Designing a minibinder against a GON domain-containing protein

The target is a GON domain-containing protein from candidate division MSBL1, and the sequence used here may be just one domain of it. Its binding site combines a partly hydrophobic helical surface with loops that present prolines, aromatic rings and backbone groups.

Target sequence: MIMPEVDNLAPCGIYCPGCIVYKASDNEKLAEKLAENMGVDSDDVHCDGCRAEEGKIDFLSMESKCETYKCVEEKGLEFCSKCEDFPCSRLYTFRNSPQPHNSKMMNLTLMDKKGLDWLMDNIEELTELYYFGDKPHGGDKLEL

Starting minibinder, 75 residues: GNFFPSEEDELRYFLSEFPTIIVIAKLMKDRGKLEEYFDYLIDYVRYEFGELDRDIYERAMREARELIEYLRRNL

This is the structural model for those sequences.
Amino acid sequence: MIMPEVDNLAPCGIYCPGCIVYKASDNEKLAEKLAENMGVDSDDVHCDGCRAEEGKIDFLSMESKCETYKCVEEKGLEFCSKCEDFPCSRLYTFRNSPQPHNSKMMNLTLMDKKGLDWLMDNIEELTELYYFGDKPHGGDKLEL
Amino acid sequence: GNFFPSEEDELRYFLSEFPTIIVIAKLMKDRGKLEEYFDYLIDYVRYEFGELDRDIYERAMREARELIEYLRRNL
């Protein structure tokens, strides 16, 4: 079994291949829709993942790195789940996520409770449940 | 952005996150942050639903408060 790359799991718990911006890097129609909504050139819509971009995505006109990425970088942590203050309010959905989505907190929680290897073995299925699941009770299927 | 087709869909989606919220609340309790997490949930409803239809807002708030009371009793 080929495991998803750990480098595609952001320090804040987002699985970047599940992110619409990441997906738009290889999907012209999606890039055009995002570009229209954001008022940018569709050729500029690109993200290689939060770690590869070091927390700053050029076409989003960010003035500085994502504050969560900067915090993790300054503390020398691989994931927010390793922080002595975890879980902290930077990870709360409405402050740092445009997605519908306890996915950050949920992934970090699962890593803490079940381990990184388990999380990466299940991350594609979990991401599908977070974004596209028929059942509104994604947590029910996780059985912690 | 406008992530949901309707305000009813936004409410339905919020309610669908309750099992995930329960998992996270268990972590918050283990780390001594459960009441902070409850405050966040109420703030979330105010910010995400407070400018929507009043019936939708009141239903979201009622469901959040009921979940919080359930968690206080069972965690």

Every structure here is modelled, and every binding outcome is a prediction from the modelled interface, not a measurement. Each variant is made from, and compared with, the parent sequence, meaning the best design so far. Mutated residues always belong to the binder, and their contact partners to the target.

1. The mutation p.Glu36Arg reverses the charge of a helix 2 residue that hydrogen-bonds to target Tyr92. Predicted affinity is much higher, and Arg36 is kept. In a shifted pose, it lies against target Asp85 and Pro87 and hydrogen-bonds to the Phe86 backbone. A long, positive side chain probably suits this acidic loop better than glutamate does.

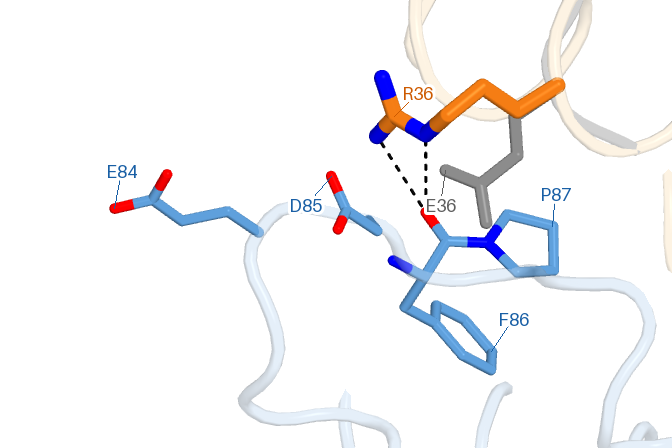
The p.Glu36Arg site near target Glu84, Asp85, Phe86 and Pro87, with the old binder laid onto the new pose, the old side chain gray, the new one orange and target residues blue. Throughout, dashed lines are the polar contacts of just the one model drawn; some don't hold up in repeat predictions, and the text doesn't count them.

2. In helix 1, p.Phe14Tyr adds a hydroxyl to a ring with no lasting target contact. The modelled interaction gets stronger, so Tyr14 joins the parent sequence. Binder Val23 now meets target Gly139, but the tyrosine finds no steady partner, leaving the gain without a clear explanation.

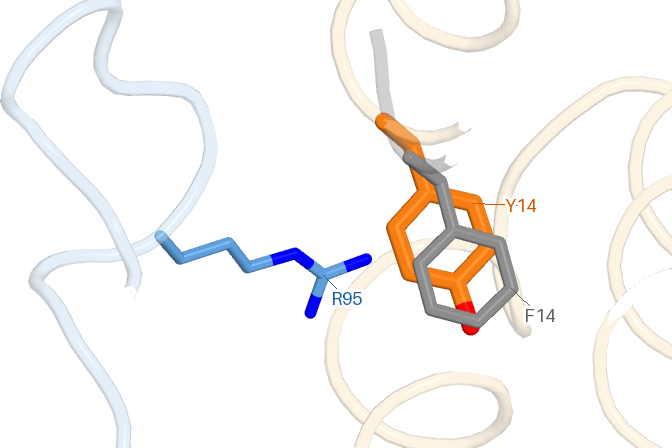
The p.Phe14Tyr site with target Arg95.

3. With p.Tyr44Asp, helix 2 gives up a residue that rests on target Tyr92, bonds to it through the backbone and hydrogen-bonds to His101. Predicted affinity is about the same, and the parent sequence stands. Asp44 touches Tyr92 and Phe94 in a shifted pose, where contacts gained and lost elsewhere may balance.

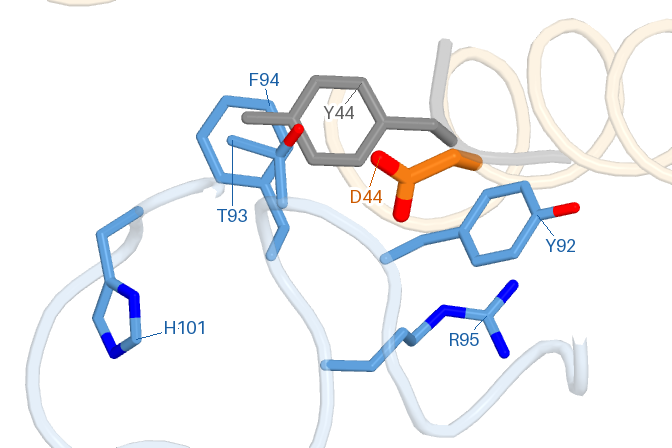
The p.Tyr44Asp site among target Tyr92, Phe94 and His101.

4. This variant combines p.Phe3Tyr, p.Asp9Ala, p.Asp30Glu and p.Tyr44Asp. Phe3 lies along target Asn96 to Pro98, Tyr44 engages Tyr92 and His101, and neither Asp9 nor Asp30 has a steady partner. It is a better predicted binder, and all four mutations carry forward. As the pose shifts, Tyr3 hydrogen-bonds to the Ser97 backbone and covers Pro98 to Pro100, Glu30 forms a salt bridge with Lys113, and Asp44 hydrogen-bonds to Thr93. The added hydroxyl and glutamate's longer reach plausibly help, but no single mutation can be credited.

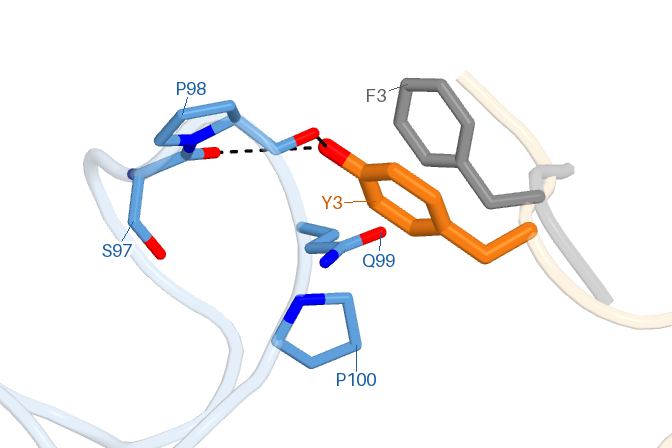
The p.Phe3Tyr site beside target Ser97 to Pro100, with the old binder laid onto the new pose.

5. Next, p.Asp43Asn neutralizes a helix 2 residue that leans on target Tyr92. The modelled interaction is essentially unchanged, and Asp43 stays. Asparagine makes the same contact, suggesting that the charge matters little here.

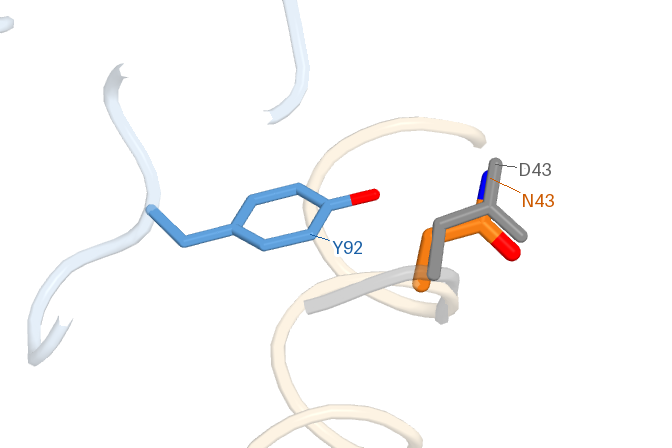
The p.Asp43Asn site beside target Tyr92.

6. The mutations p.Leu15Ile, p.Leu27Ile, p.Arg36Lys and p.Asp44Tyr arrive together. Leu15 has no regular partner, Leu27 sits against target Thr109, Leu110 and Lys113, Arg36 hydrogen-bonds to the Pro87 backbone, and Asp44 bonds to Thr93. The set is predicted to diminish binding sharply and is dropped. Ile27 keeps its neighbours, but Lys36 and Tyr44 lack their predecessors' hydrogen bonds. Those losses may contribute, along with a shift that loosens binder Tyr3 and Phe4.

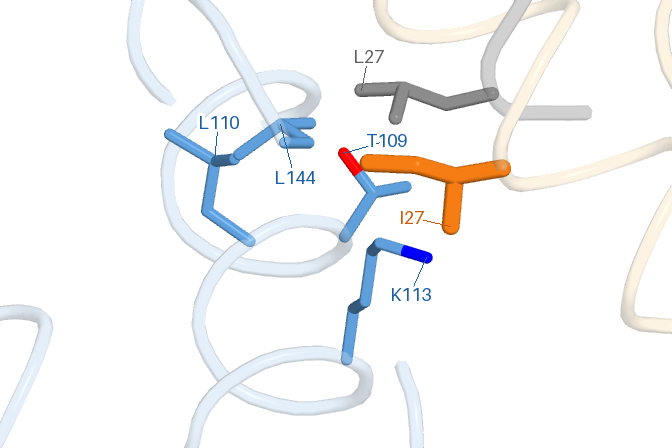
The p.Leu27Ile site among target Thr109, Leu110, Lys113 and Leu144.

7. Here the mutations are p.Val23Ile, p.Asp43Asn, p.Asp44Tyr and p.Tyr70Trp. Val23 grazes target Gly138, Gly139 and Leu144, both aspartates touch Tyr92, Asp44 also bonds to Thr93, and Tyr70 in helix 3 makes no lasting contact. Predicted affinity is far lower, so none is kept. Ile23 reaches more of the target, including Met106 and Tyr130, yet the pose shifts and the Thr93 bonds disappear. Extra local packing apparently cannot offset losses elsewhere.

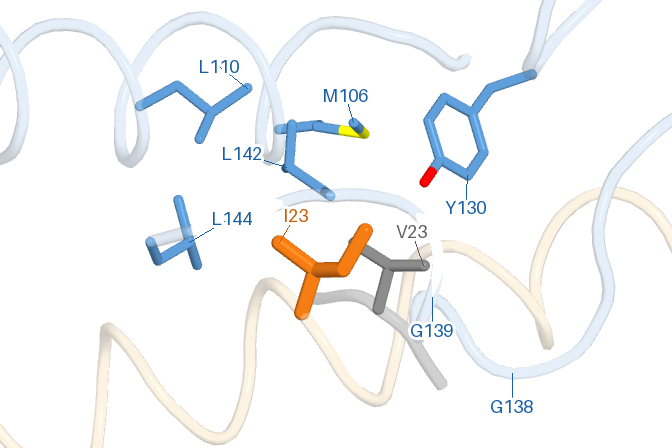
The p.Val23Ile site with target Met106, Tyr130, Gly139, Leu142 and Leu144.

8. The charge reversal p.Arg12Glu affects a helix 1 residue without a steady target partner. Predicted binding holds level, and Arg12 remains. Glutamate is equally unengaged, which probably explains the tolerance.

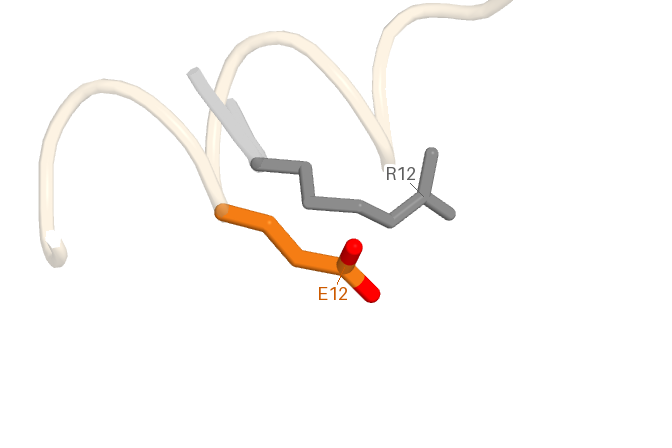
The p.Arg12Glu site, with no target residue near enough to draw.

9. This variant carries p.Tyr14Phe, p.Val23Gly, p.Asp44Tyr and p.Glu48Asn. In the parent sequence, Tyr14 and Glu48 now both touch target Phe94, Val23 skims the Gly139 loop, and Asp44 bonds to Thr93. The modelled interaction gets much weaker, and the variant is set aside. Phe14 and Gly23 make no steady contact, Asn48 makes only faint ones, and Tyr44 bonds to His101 instead. Reduced coverage of Phe94, which binder Phe4 and Glu10 also leave, is one possible cause.

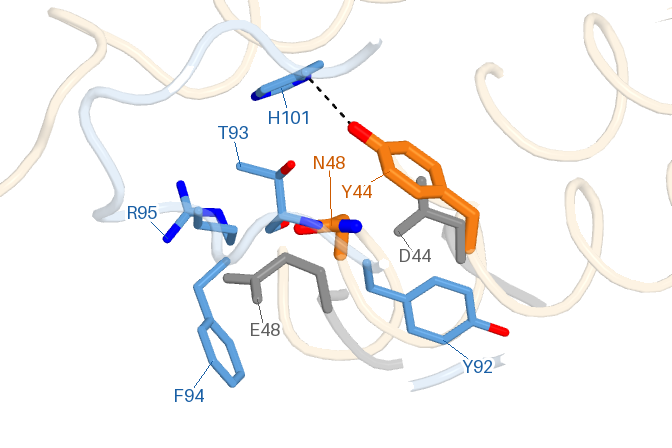
The p.Asp44Tyr and p.Glu48Asn sites near target Tyr92 to Arg95 and His101.

10. On its own, p.Glu48Gln turns the helix 2 acid resting on target Phe94 into an amide. Predicted affinity hardly moves, so Glu48 is retained. Gln48 hydrogen-bonds to Thr93 while the binder's N-terminal loop moves toward target Asn96, perhaps an even exchange of contacts.

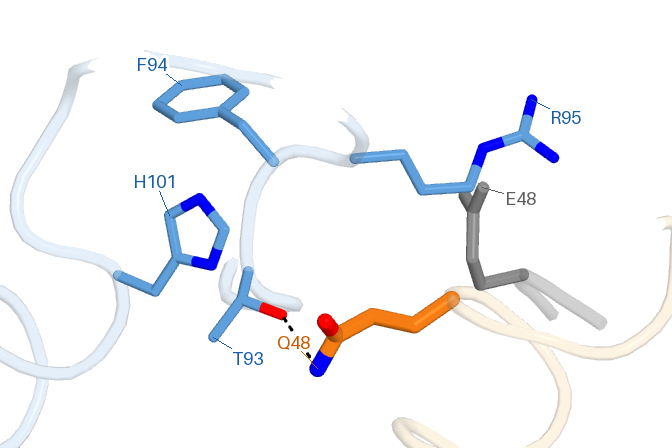
The p.Glu48Gln site with target Thr93, Phe94, Arg95 and His101.

11. The next set is p.Pro19Gly, p.Lys26Ala, p.Arg31Phe and p.Tyr47His. Pro19 meets target His137, Lys26 brushes Asp140, Arg31 forms a salt bridge with Asp112, and Tyr47 lies against Tyr92 and Arg95. The result is a far poorer predicted binder and is discarded. It cannot be placed reliably on the target, so its contacts are unknown. Phenylalanine cannot form the salt bridge and glycine may loosen helix 1, but neither effect is isolated.

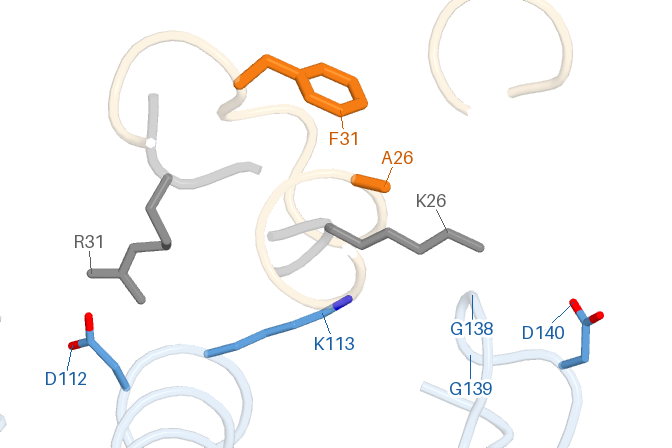
The p.Arg31Phe and p.Lys26Ala sites near target Asp112, Lys113 and Asp140, with the variant laid onto the earlier design's pose.

12. In helix 2, p.Tyr37Ile replaces a ring that rests on target Met105. This is predicted to diminish binding greatly, and Tyr37 stays. Ile37 only grazes Met105 and Pro87, and binder Tyr40 loses its hydrogen bond to the Tyr92 backbone. The shorter, branched side chain probably cannot fill the ring's space.

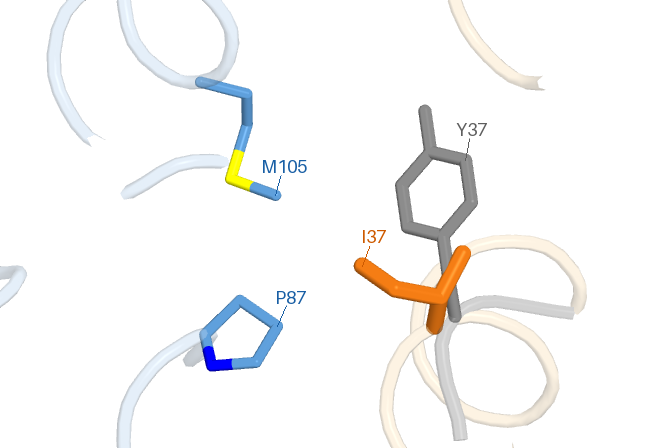
The p.Tyr37Ile site beside target Pro87 and Met105.

13. The mutation p.Met28Thr alters a helix 1 residue spanning target Pro87 and Thr109. Predicted affinity is much lower, so methionine is kept. No dependable pose emerges to explain why, though threonine is shorter, more polar and less suited to a helix, and may fail to bridge that gap.

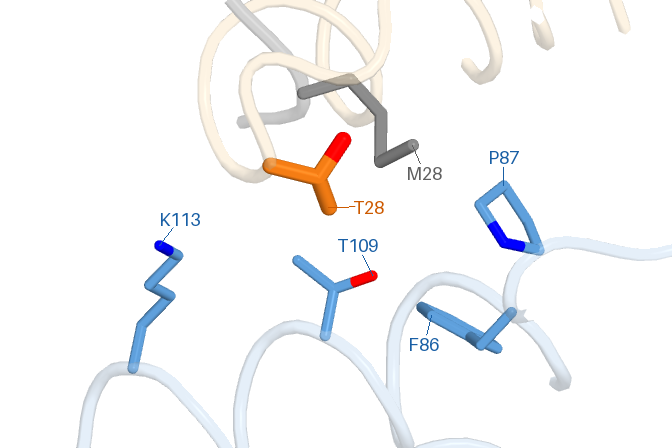
The p.Met28Thr site among target Phe86, Pro87, Thr109 and Lys113.

14. This variant joins p.Tyr3Phe, p.Glu17Pro, p.Glu30Asp and p.Glu48Val. Tyr3 lines target Ser97 to Pro100, Glu30 pairs with Lys113, and Glu48 touches Phe94. Glu17 hydrogen-bonds to Asn102 and Tyr130 and forms a salt bridge with Lys135. The modelled interaction weakens greatly, and the parent sequence stands. The binder's placement is too uncertain to read contacts. Proline is a reasonable suspect, since it removes the carboxylate and can disrupt helix 1, but the other mutations may contribute.

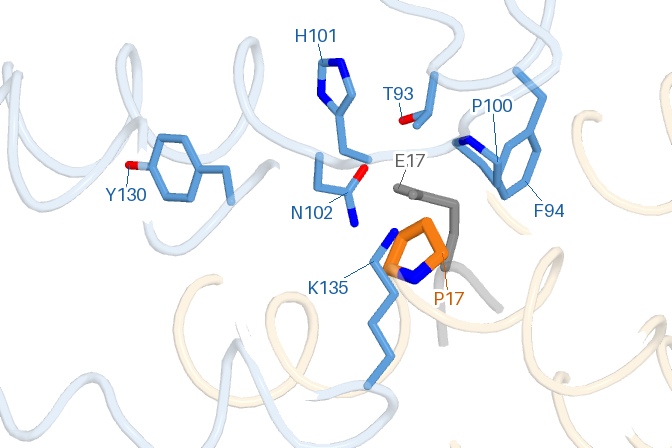
The p.Glu17Pro site with target His101, Asn102, Tyr130 and Lys135.

15. Now p.Tyr13His, p.Glu17Lys, p.Ile24Phe and p.Tyr40Phe are combined. Tyr13 contacts target Phe94 and Pro100, Glu17 bonds to Asn102, Tyr130 and Lys135, Ile24 sits on Met105 and Met106, and Tyr40 hydrogen-bonds to the Leu91 and Tyr92 backbone. Predicted binding is far weaker, and nothing carries forward. In a different pose, His13 only skims His101, Lys17 merely touches Asn102, and Phe24 and Phe40 both lie against Tyr92. Lost hydrogen bonds, repulsion from Lys135 and extra bulk at binder position 24 could each play a part.

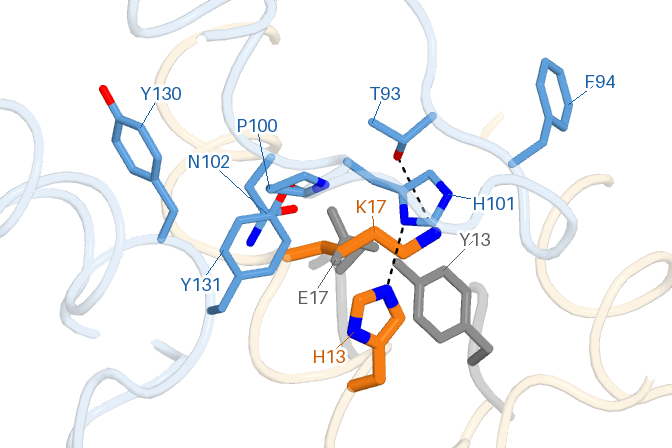
The p.Glu17Lys and p.Tyr13His sites near target Phe94, Pro100, His101, Asn102 and Tyr130.

16. The mutations p.Ile22Leu, p.Arg31Gln, p.Glu48Gln and p.Phe49Met come as a group. Ile22 has no lasting contact, Arg31 pairs with target Asp112, and Glu48 and, more faintly, Phe49 touch Phe94. This is a poorer predicted binder and is not adopted. Gln31 only brushes Asp112, Gln48 bonds to Thr93, and Leu22 and Met49 have no steady partners. Since p.Glu48Gln alone is neutral, the lost salt bridge is a plausible, though unproven, cause.

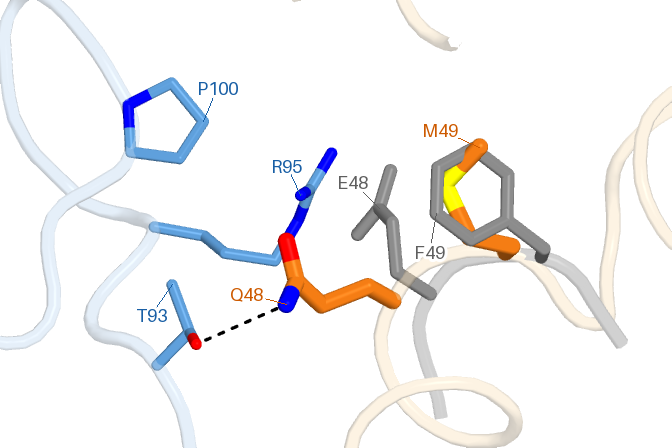
The p.Glu48Gln and p.Phe49Met sites near target Thr93, Arg95 and Pro100, with the old binder laid onto the new pose.

The best design overall is variant 4, with far higher predicted affinity than the starting minibinder. It carries p.Phe3Tyr, p.Asp9Ala, p.Phe14Tyr, p.Asp30Glu, p.Glu36Arg and p.Tyr44Asp.

Final sequence: GNYFPSEEAELRYYLSEFPTIIVIAKLMKERGKLERYFDYLIDDVRYEFGELDRDIYERAMREARELIEYLRRNL

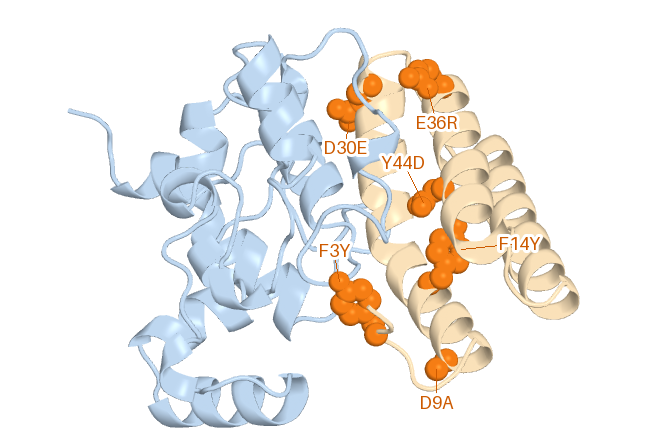
The whole final complex, with the target pale blue, the binder pale orange and side chains that differ from the start shown as orange spheres.

For this target, the predictions favor a hydrophobic centre with matched charges around it. Single mutations give the clearest support to binder Arg36 beside the target's acidic Asp85 loop, Met28 reaching Pro87 and Thr109, aromatic Tyr37 on Met105, and Tyr14, which ends up against Phe94. In the final model, aliphatic Ile24 and Leu27 extend the binder's hydrophobic face along the target helix.

Combined variants suggest, less firmly, keeping binder Glu17, Glu30 and Arg31 opposite target Lys135, Lys113 and Asp112, respectively. They also favor tyrosines at binder positions 3, 13 and 40, which both cover the target's loops and hydrogen-bond to their backbone. Binder Asp44 is neutral when introduced alone, although every later combination restoring tyrosine is a much poorer predicted binder. Binder positions 12, 43 and 48 tolerate the single charge changes tried. The predictions argue against short, branched replacements at positions 28 and 37, and against combinations that strip away hydrogen bonds and salt bridges or add helix-breaking residues to helix 1.